# Antibody Fv design against a DUF4327 family protein

The target is a DUF4327 family protein from Cyanobacteriota.

Target sequence: MNQQVIHPMVKLQRHVRSLVDSKIVKPNDSIWKIAFLYGDEWQFWKKELQEFEFSMQDPISELLAVEAWDEE

Starting Fv, numbered sequentially along each chain: VH: EVKLEESGGGLVQPGGSMKLSCVASGIDFSEAMLSWVRQSPEKGLEWVAEIYTDTPPPATHYAASVKGRFTISRDDSKSSVYLQMNNLRPEDTGIYYCTTYDEDDVPRIYWGQGTSLTVSS VL: DIVLTQSPASLAVSLGQRATISCRASESIYVLDRNFLNWFQQRPGQPPKLLIYAASKLASGVPARFSGSGSGTDFSLNIHPMEEDDTAMYFCQQYLKDPFTFGGGTKLEIK

The predicted pose of the binder on its target:
Amino acid sequence: MNQQVIHPMVKLQRHVRSLVDSKIVKPNDSIWKIAFLYGDEWQFWKKELQEFEFSMQDPISELLAVEAWDEE
Amino acid sequence: EVKLEESGGGLVQPGGSMKLSCVASGIDFSEAMLSWVRQSPEKGLEWVAEIYTDTPPPATHYAASVKGRFTISRDDSKSSVYLQMNNLRPEDTGIYYCTTYDEDDVPRIYWGQGTSLTVSS
Amino acid sequence: DIVLTQSPASLAVSLGQRATISCRASESIYVLDRNFLNWFQQRPGQPPKLLIYAASKLASGVPARFSGSGSGTDFSLNIHPMEEDDTAMYFCQQYLKDPFTFGGGTKLEIK
Repeated sequence: MNQQVIHPMVKLQRHVRSLVDSKIVKPNDSIWKIAFLYGDEWQFWKKELQEFEFSMQDPISELLAVEAWDEE
Repeated sequence: EVKLEESGGGLVQPGGSMKLSCVASGIDFSEAMLSWVRQSPEKGLEWVAEIYTDTPPPATHYAASVKGRFTISRDDSKSSVYLQMNNLRPEDTGIYYCTTYDEDDVPRIYWGQGTSLTVSS
Repeated sequence: DIVLTQSPASLAVSLGQRATISCRASESIYVLDRNFLNWFQQRPGQPPKLLIYAASKLASGVPARFSGSGSGTDFSLNIHPMEEDDTAMYFCQQYLKDPFTFGGGTKLEIK
């Protein structure tokens, strides 16, 4: 039986892509735009983003451009 | 521990200019996004401007009522955000608040005490 | 711009009773299973303070007698039981679309 393991950051990317497609945020917006839309869920995602050296000032497009989430 | 202190308000005649300042402490200013929100008895609370970084784009956003007249800027070395207001109108009268979000508990919003601006002839 | 209409403009409530404040948005602010509405309290001479975010979630340190409800375009703030310290202005705010906009405010006081 094949089970698909999805990296948690792929789930974040999919949700953020939906926000872009719905025109709630723009690709060149700061990650701050995602942060306050996520509200109380942001603490978890901030920890994950920091692990991959993203900062709050980085554009959303850089988050969406990641094709593979490799742990080092 | 987060503290926002506004200054620079006062009385000014229509058509005049004024610059507001806000000094922040207790936050990582390099990561911060900051906003100006104003309040008047007639219009209540109005978002005025926001800045995410001091280098473009798009770093800044403005309410339509102030676009072209107001400029938000920041100086990270001084942990400060500014609002340069030109061609002031009586409807710009109000209390101007500096605000920022807590990057670790994002629903939490910090407000300064506000600085009063009166535009009257 | 998304217009928020609050009602009533002024409300007087007896100690221990329920206060209800309404906020109506000119277009839906419900997206991806979330309502993008804040409620703020502003006591005299103080800056606004966040009470409720995401329409119904209680902000840290806010007493449980405050609650928010509604979805889409129609929202309510409830205070029960009413206490003397609740005399303040109350504002709703949408944070879905720029520019973020506020309701006109409701003055709440003890009857």

All structures here are computed, and every effect on binding is a judgement drawn from the modelled interface rather than a measurement.

## The light chain at target L19, F36 and E41

The first candidate, heavy D102E + light L32W, is predicted to weaken binding. In the starting Fv, light L32 rests against target L19, while heavy D102 only grazes target W32. Neither new side chain can be placed reliably, so the contacts leave the cause open. The starting Fv remains the parent sequence.

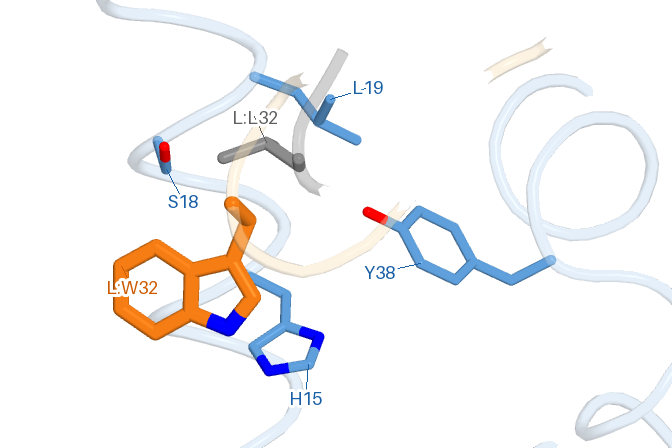
Light L32W near target H15, S18, L19 and Y38, with the old side chain gray, the new one orange and target residues blue. Here and below, any dashes link polar atoms that lie close in one sampled model; the description keeps to bonds found in a majority of the models.

Light Y95Q + light L96M is predicted to be strongly deleterious. These CDR-L3 neighbours cover hydrophobic surface in the parent sequence, light Y95 on target F36 and light L96 on target I24. Giving up an aromatic partner for target F36 is a plausible cost, though the positions of both replacements are uncertain.

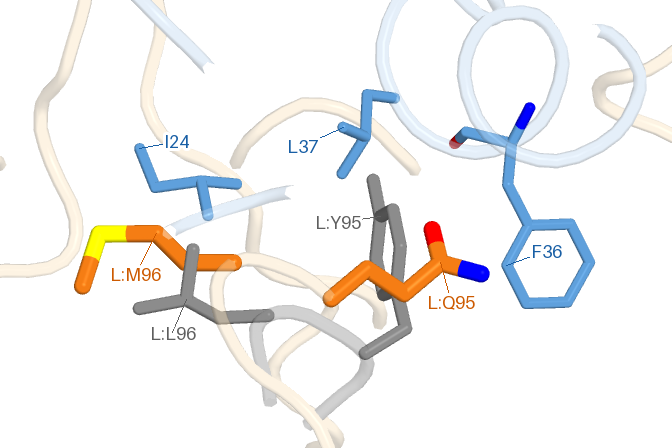
Light Y95Q + light L96M beside target I24, F36 and L37.

With light R34L + light Y95M, predicted binding weakens. Light R34 originally forms a salt bridge with target E41 and a hydrogen bond to the target Y38 backbone, neither of which a leucine side chain can make. Light 95 again loses its ring. Either loss could matter, but the new residues lack a dependable placement.

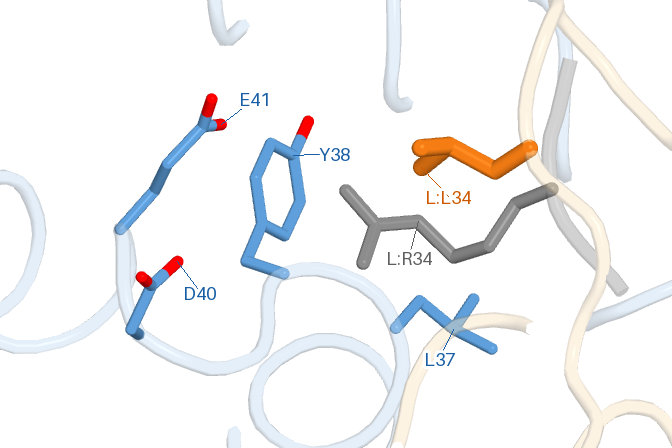
Light R34L with target L37, Y38, D40 and E41.

Heavy P58Q + light F100W is predicted to strengthen binding. Heavy 58 only brushes target N28, whether proline or glutamine. Light 100 lies against target F36 before and after, and the broader indole may cover that ring better, although its effect is not isolated. Both substitutions enter the parent sequence.

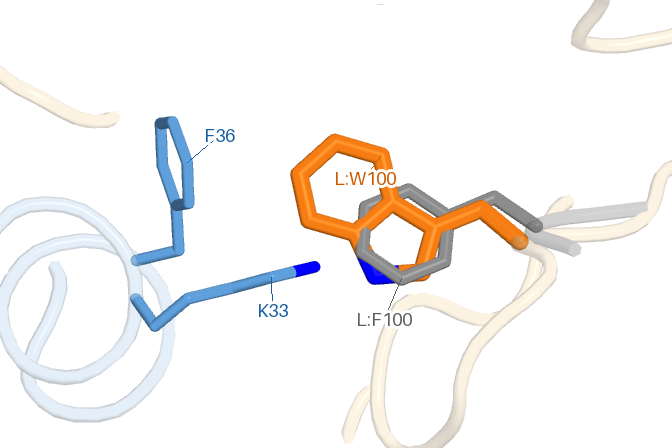
Light F100W next to target K33 and F36.

## Both chains around target W32 and F36

For heavy A32E + heavy Y52W, the prediction is weaker binding. Heavy W52 keeps the tyrosine's packing with target W32, K33 and F36, but loses target S30 and a backbone hydrogen bond to target Q57. Heavy E32 hardly reaches the target. The salt bridge from heavy E50 to target K33 and hydrogen bonds from heavy E31 also disappear, suggesting that the added bulk unsettles neighbouring residues.

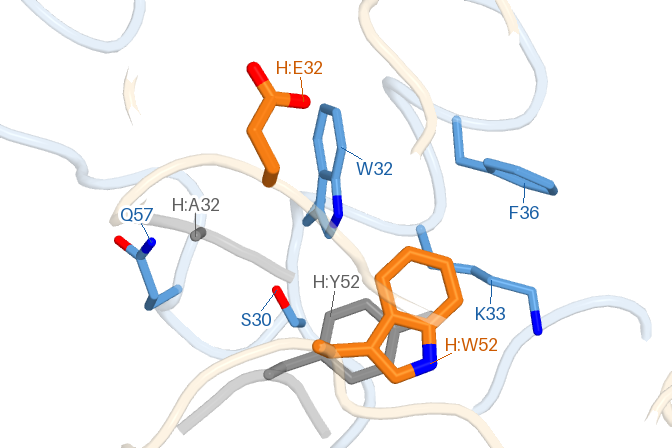
Heavy A32E + heavy Y52W among target S30, W32, K33, F36 and Q57.

Light K57H + light W100I is predicted to be deleterious. Histidine, shorter than lysine and mostly uncharged, drops the salt bridge to target D40. Light I100 still meets target F36, but without an aromatic face, and heavy V106 loses contact with that residue. The cost may lie in charge pairing, packing or both.

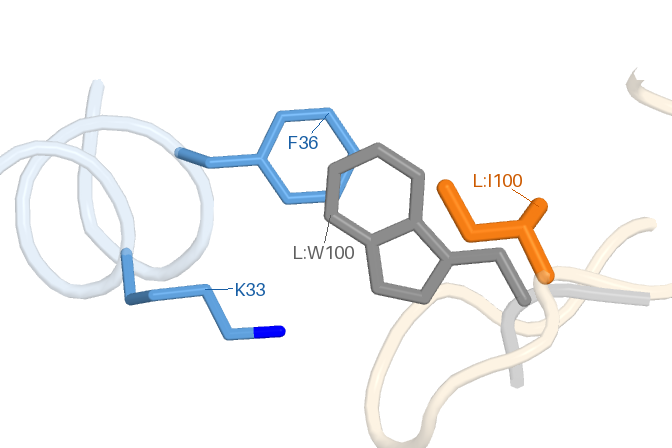
Light W100I next to target K33 and F36.

Pairing heavy V106Y + light L32F is predicted to weaken binding. Heavy V106 nestles among target A35, F36 and W42. Tyrosine hydrogen-bonds to the target F36 backbone and touches target G39, but leaves target A35 and W42, perhaps because the ring is too large for that niche. Light F32 keeps target L19 and adds target S18.

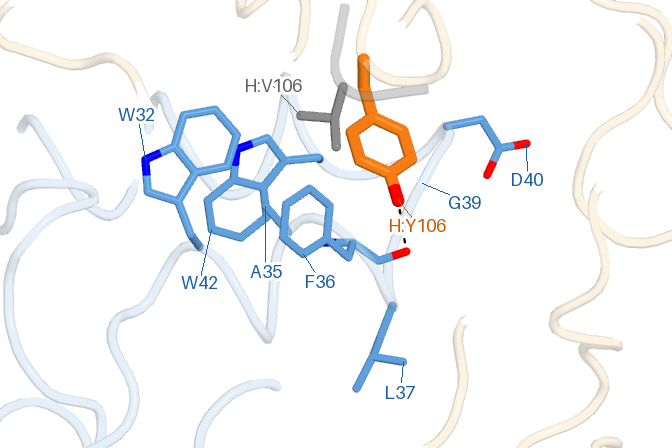
Heavy V106Y amid target W32, A35, F36, G39 and W42.

## The edges at target L37–E41 and S55–Q57

Light R34Y + light F36Q is predicted to be beneficial. Light Y34 replaces the salt bridge to target E41 with a hydrogen bond and packing. Light Q36 stays against target L37 and also bonds to its backbone, which a phenyl ring cannot do. Nearby, light L32 shifts from target L19 to target H15, L37 and Y38. This candidate becomes the parent sequence.

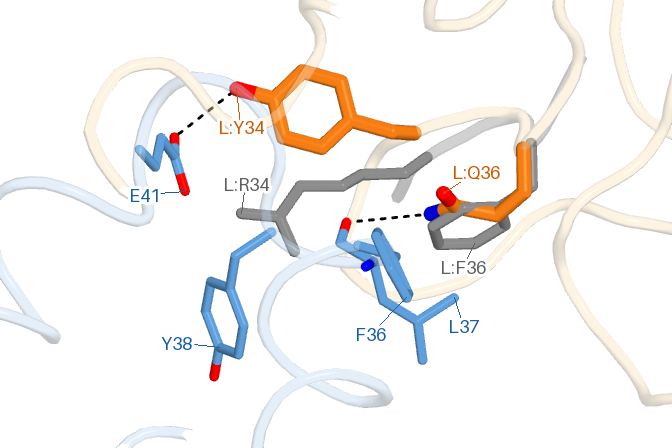
Light R34Y + light F36Q along target F36, L37, Y38 and E41.

Heavy T53S + light Y34R is predicted to strengthen binding. The restored arginine pairs with both target D40 and E41 and bonds to the target Y38 backbone. Heavy S53 settles against target Q57, which threonine only skims, and CDR-H1 gains hydrogen bonds to target S55 and Q57. Both substitutions are carried forward. The result hints that the preceding gain owes more to light Q36 than to the tyrosine, but heavy T53S clouds that comparison.

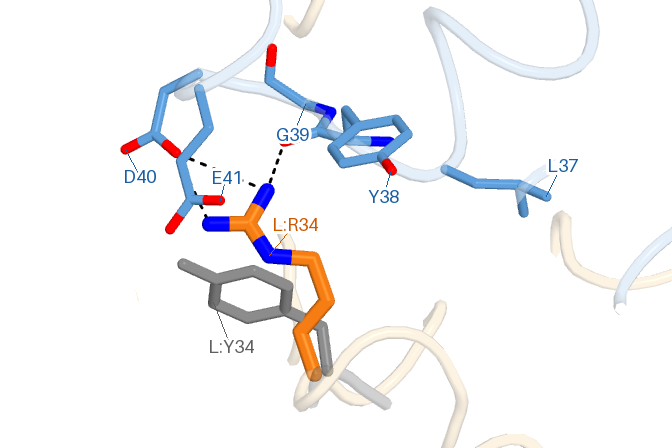
Light Y34R facing target L37, Y38, G39, D40 and E41.

The candidate with heavy S30T + light Y53M is predicted to bind more weakly. Light Y53, a framework residue, lies against target D40 and hydrogen-bonds to it, whereas methionine finds no stable partner. At heavy 30, the backbone hydrogen bond moves from target S55 to Q57, and heavy F29 and E31 lose bonds of their own. Either edge could be responsible.

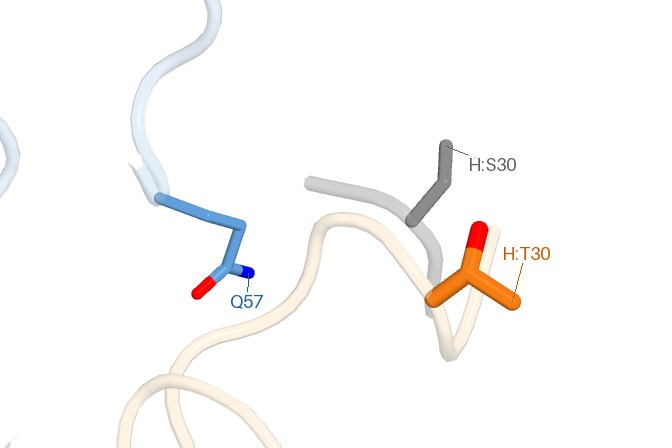
Heavy S30T beside target Q57.

## Target W32, K33 and the L37–E41 stretch

Heavy Y52W + light R34L is predicted to weaken binding sharply. Tryptophan preserves the packing but trades a hydrogen bond to target K33 for a backbone one to target Q57. Leucine forfeits the salt bridges to target D40 and E41 and makes only glancing contacts. Each substitution has now appeared in two unfavorable pairs, which suggests that hydrophobic surface is a poor replacement for these polar groups.

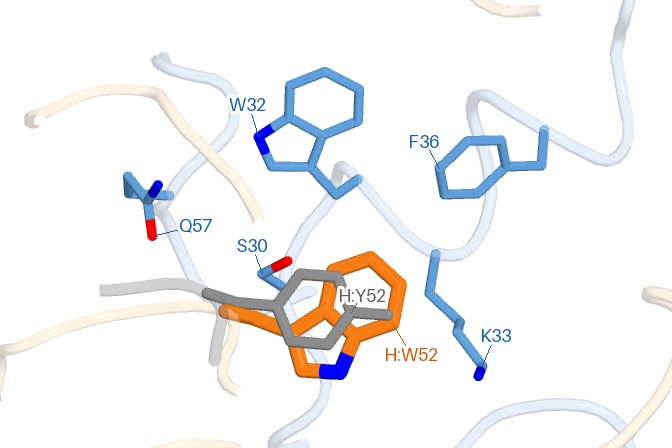
Heavy Y52W among target S30, W32, K33, F36 and Q57.

For heavy A32L + heavy E50R, the predicted effect is strongly deleterious. Heavy E50 forms a salt bridge with target K33, and arginine puts a positive charge beside that lysine instead, making repulsion a likely contributor. Heavy L32 also loses the alanine's backbone hydrogen bond to target Q57, and other CDR-H1 bonds go with it.

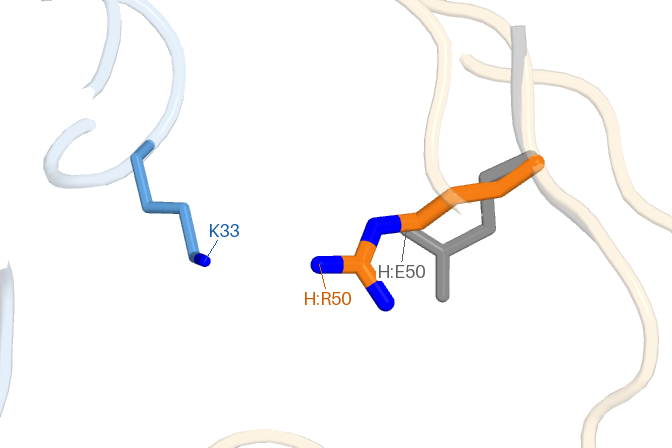
Heavy E50R near target K33, with the old binder overlaid on the new pose.

Heavy Y101P + light Q36E is predicted to weaken binding. Proline still touches target W32 and F36, though it removes an aromatic ring and constrains the CDR-H3 backbone. Light E36 remains against target L37 but loses the hydrogen bond to its backbone, probably because a carboxylate lacks the donor that glutamine's amide provides.

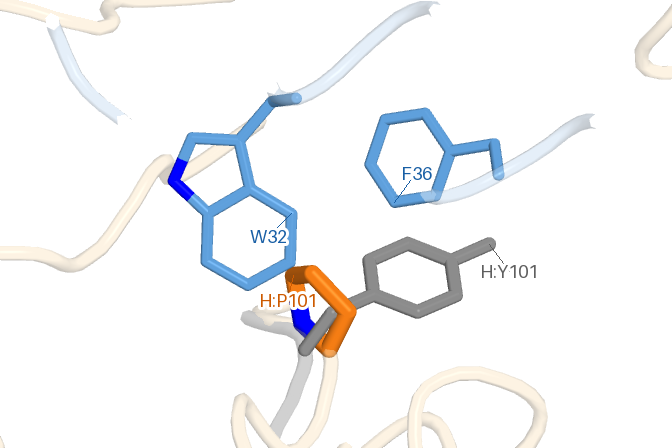
Heavy Y101P against target W32 and F36.

With light R34W + light Q36V, binding is predicted to weaken. Tryptophan spreads over target L37, Y38 and E41 and bonds to the target L37 backbone, a link that light 36 gives up as valine. The salt bridges from light 34 to target D40 and E41 vanish, and the extra packing apparently does not compensate for the polar losses.

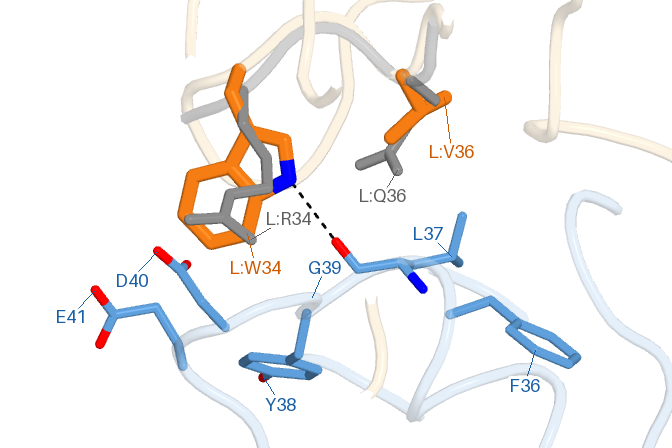
Light R34W + light Q36V along target F36 through E41.

## CDR-H3 and the light chain at target I24

Heavy D104A + light L96Y is predicted to be neutral. Alanine retains the backbone hydrogen bond to target Q43 but loses the salt bridge to target K46. Light Y96 sits on target I24 as leucine does. The bridge may be dispensable, or new light-chain packing with target L19 and I24 may offset its loss. The parent sequence stays as it is.

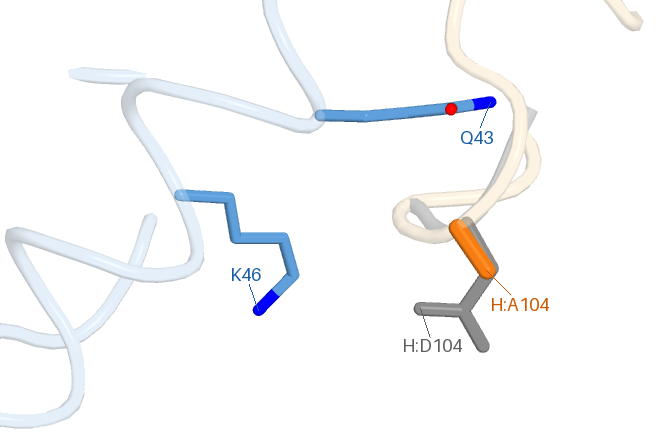
Heavy D104A beside target Q43 and K46.

Heavy V106I + light V31R leaves predicted binding about the same. Isoleucine keeps the valine's contacts, including target A35 and W42, and adds target G39. Light R31 holds target I24, reaches target L19 and hydrogen-bonds to target S18 and S22. CDR-H1 meanwhile loses bonds to target S55 and Q57, as it does in several weaker candidates, so that loss need not signal weaker predicted binding. Neither substitution is kept.

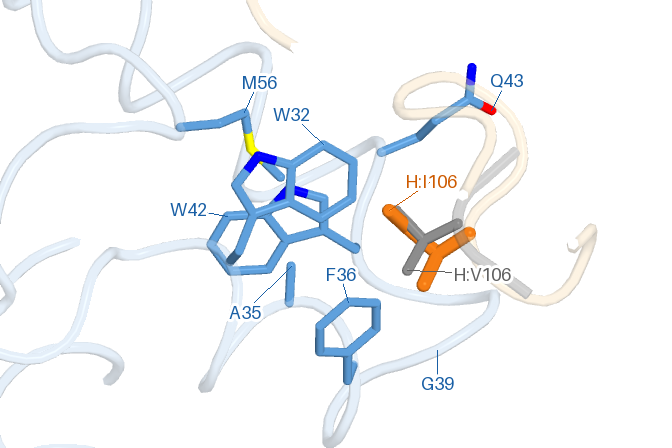
Heavy V106I amid target W32, A35, F36, G39 and W42.

## The whole interface

The best design carries heavy T53S + heavy P58Q + light F36Q + light F100W, with light R34 back as it began. It is predicted to bind much more strongly than the starting Fv, and its interface is modelled with confidence.

Final Fv: VH: EVKLEESGGGLVQPGGSMKLSCVASGIDFSEAMLSWVRQSPEKGLEWVAEIYSDTPPQATHYAASVKGRFTISRDDSKSSVYLQMNNLRPEDTGIYYCTTYDEDDVPRIYWGQGTSLTVSS VL: DIVLTQSPASLAVSLGQRATISCRASESIYVLDRNQLNWFQQRPGQPPKLLIYAASKLASGVPARFSGSGSGTDFSLNIHPMEEDDTAMYFCQQYLKDPWTFGGGTKLEIK

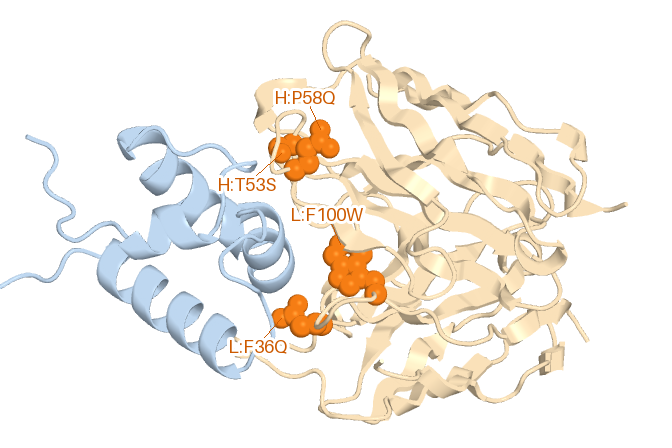
The final complex, with the target pale blue, the binder pale orange and side chains that differ from the start as orange spheres.

Because substitutions come in pairs, preferences at single positions remain inferences. The predictions favor aromatic cover for target W32 and F36, supplied by heavy Y52 and Y101 and light Y95 and W100. Beside these, heavy 106 suits a branched aliphatic residue, valine or isoleucine, that reaches target A35 and W42.

Around that core they favor matched polar partners: acidic heavy E50 for target K33, and basic light R34 and K57, together with light Y53, for the acidic patch at target D40 and E41. Glutamine at light 36 offers a hydrogen bond to the target L37 backbone, and small residues at heavy 32 and 53 fit beside target Q57. Heavy 104 and light 31 appear more tolerant.

The predictions argue against a positive charge facing target K33, bulky residues at heavy 32, tryptophan at heavy 52 and tyrosine at heavy 106. On the light chain, they disfavor aromatics at 32, leucine or tryptophan at 34, glutamate or valine at 36, and removing the ring at 95 or 100.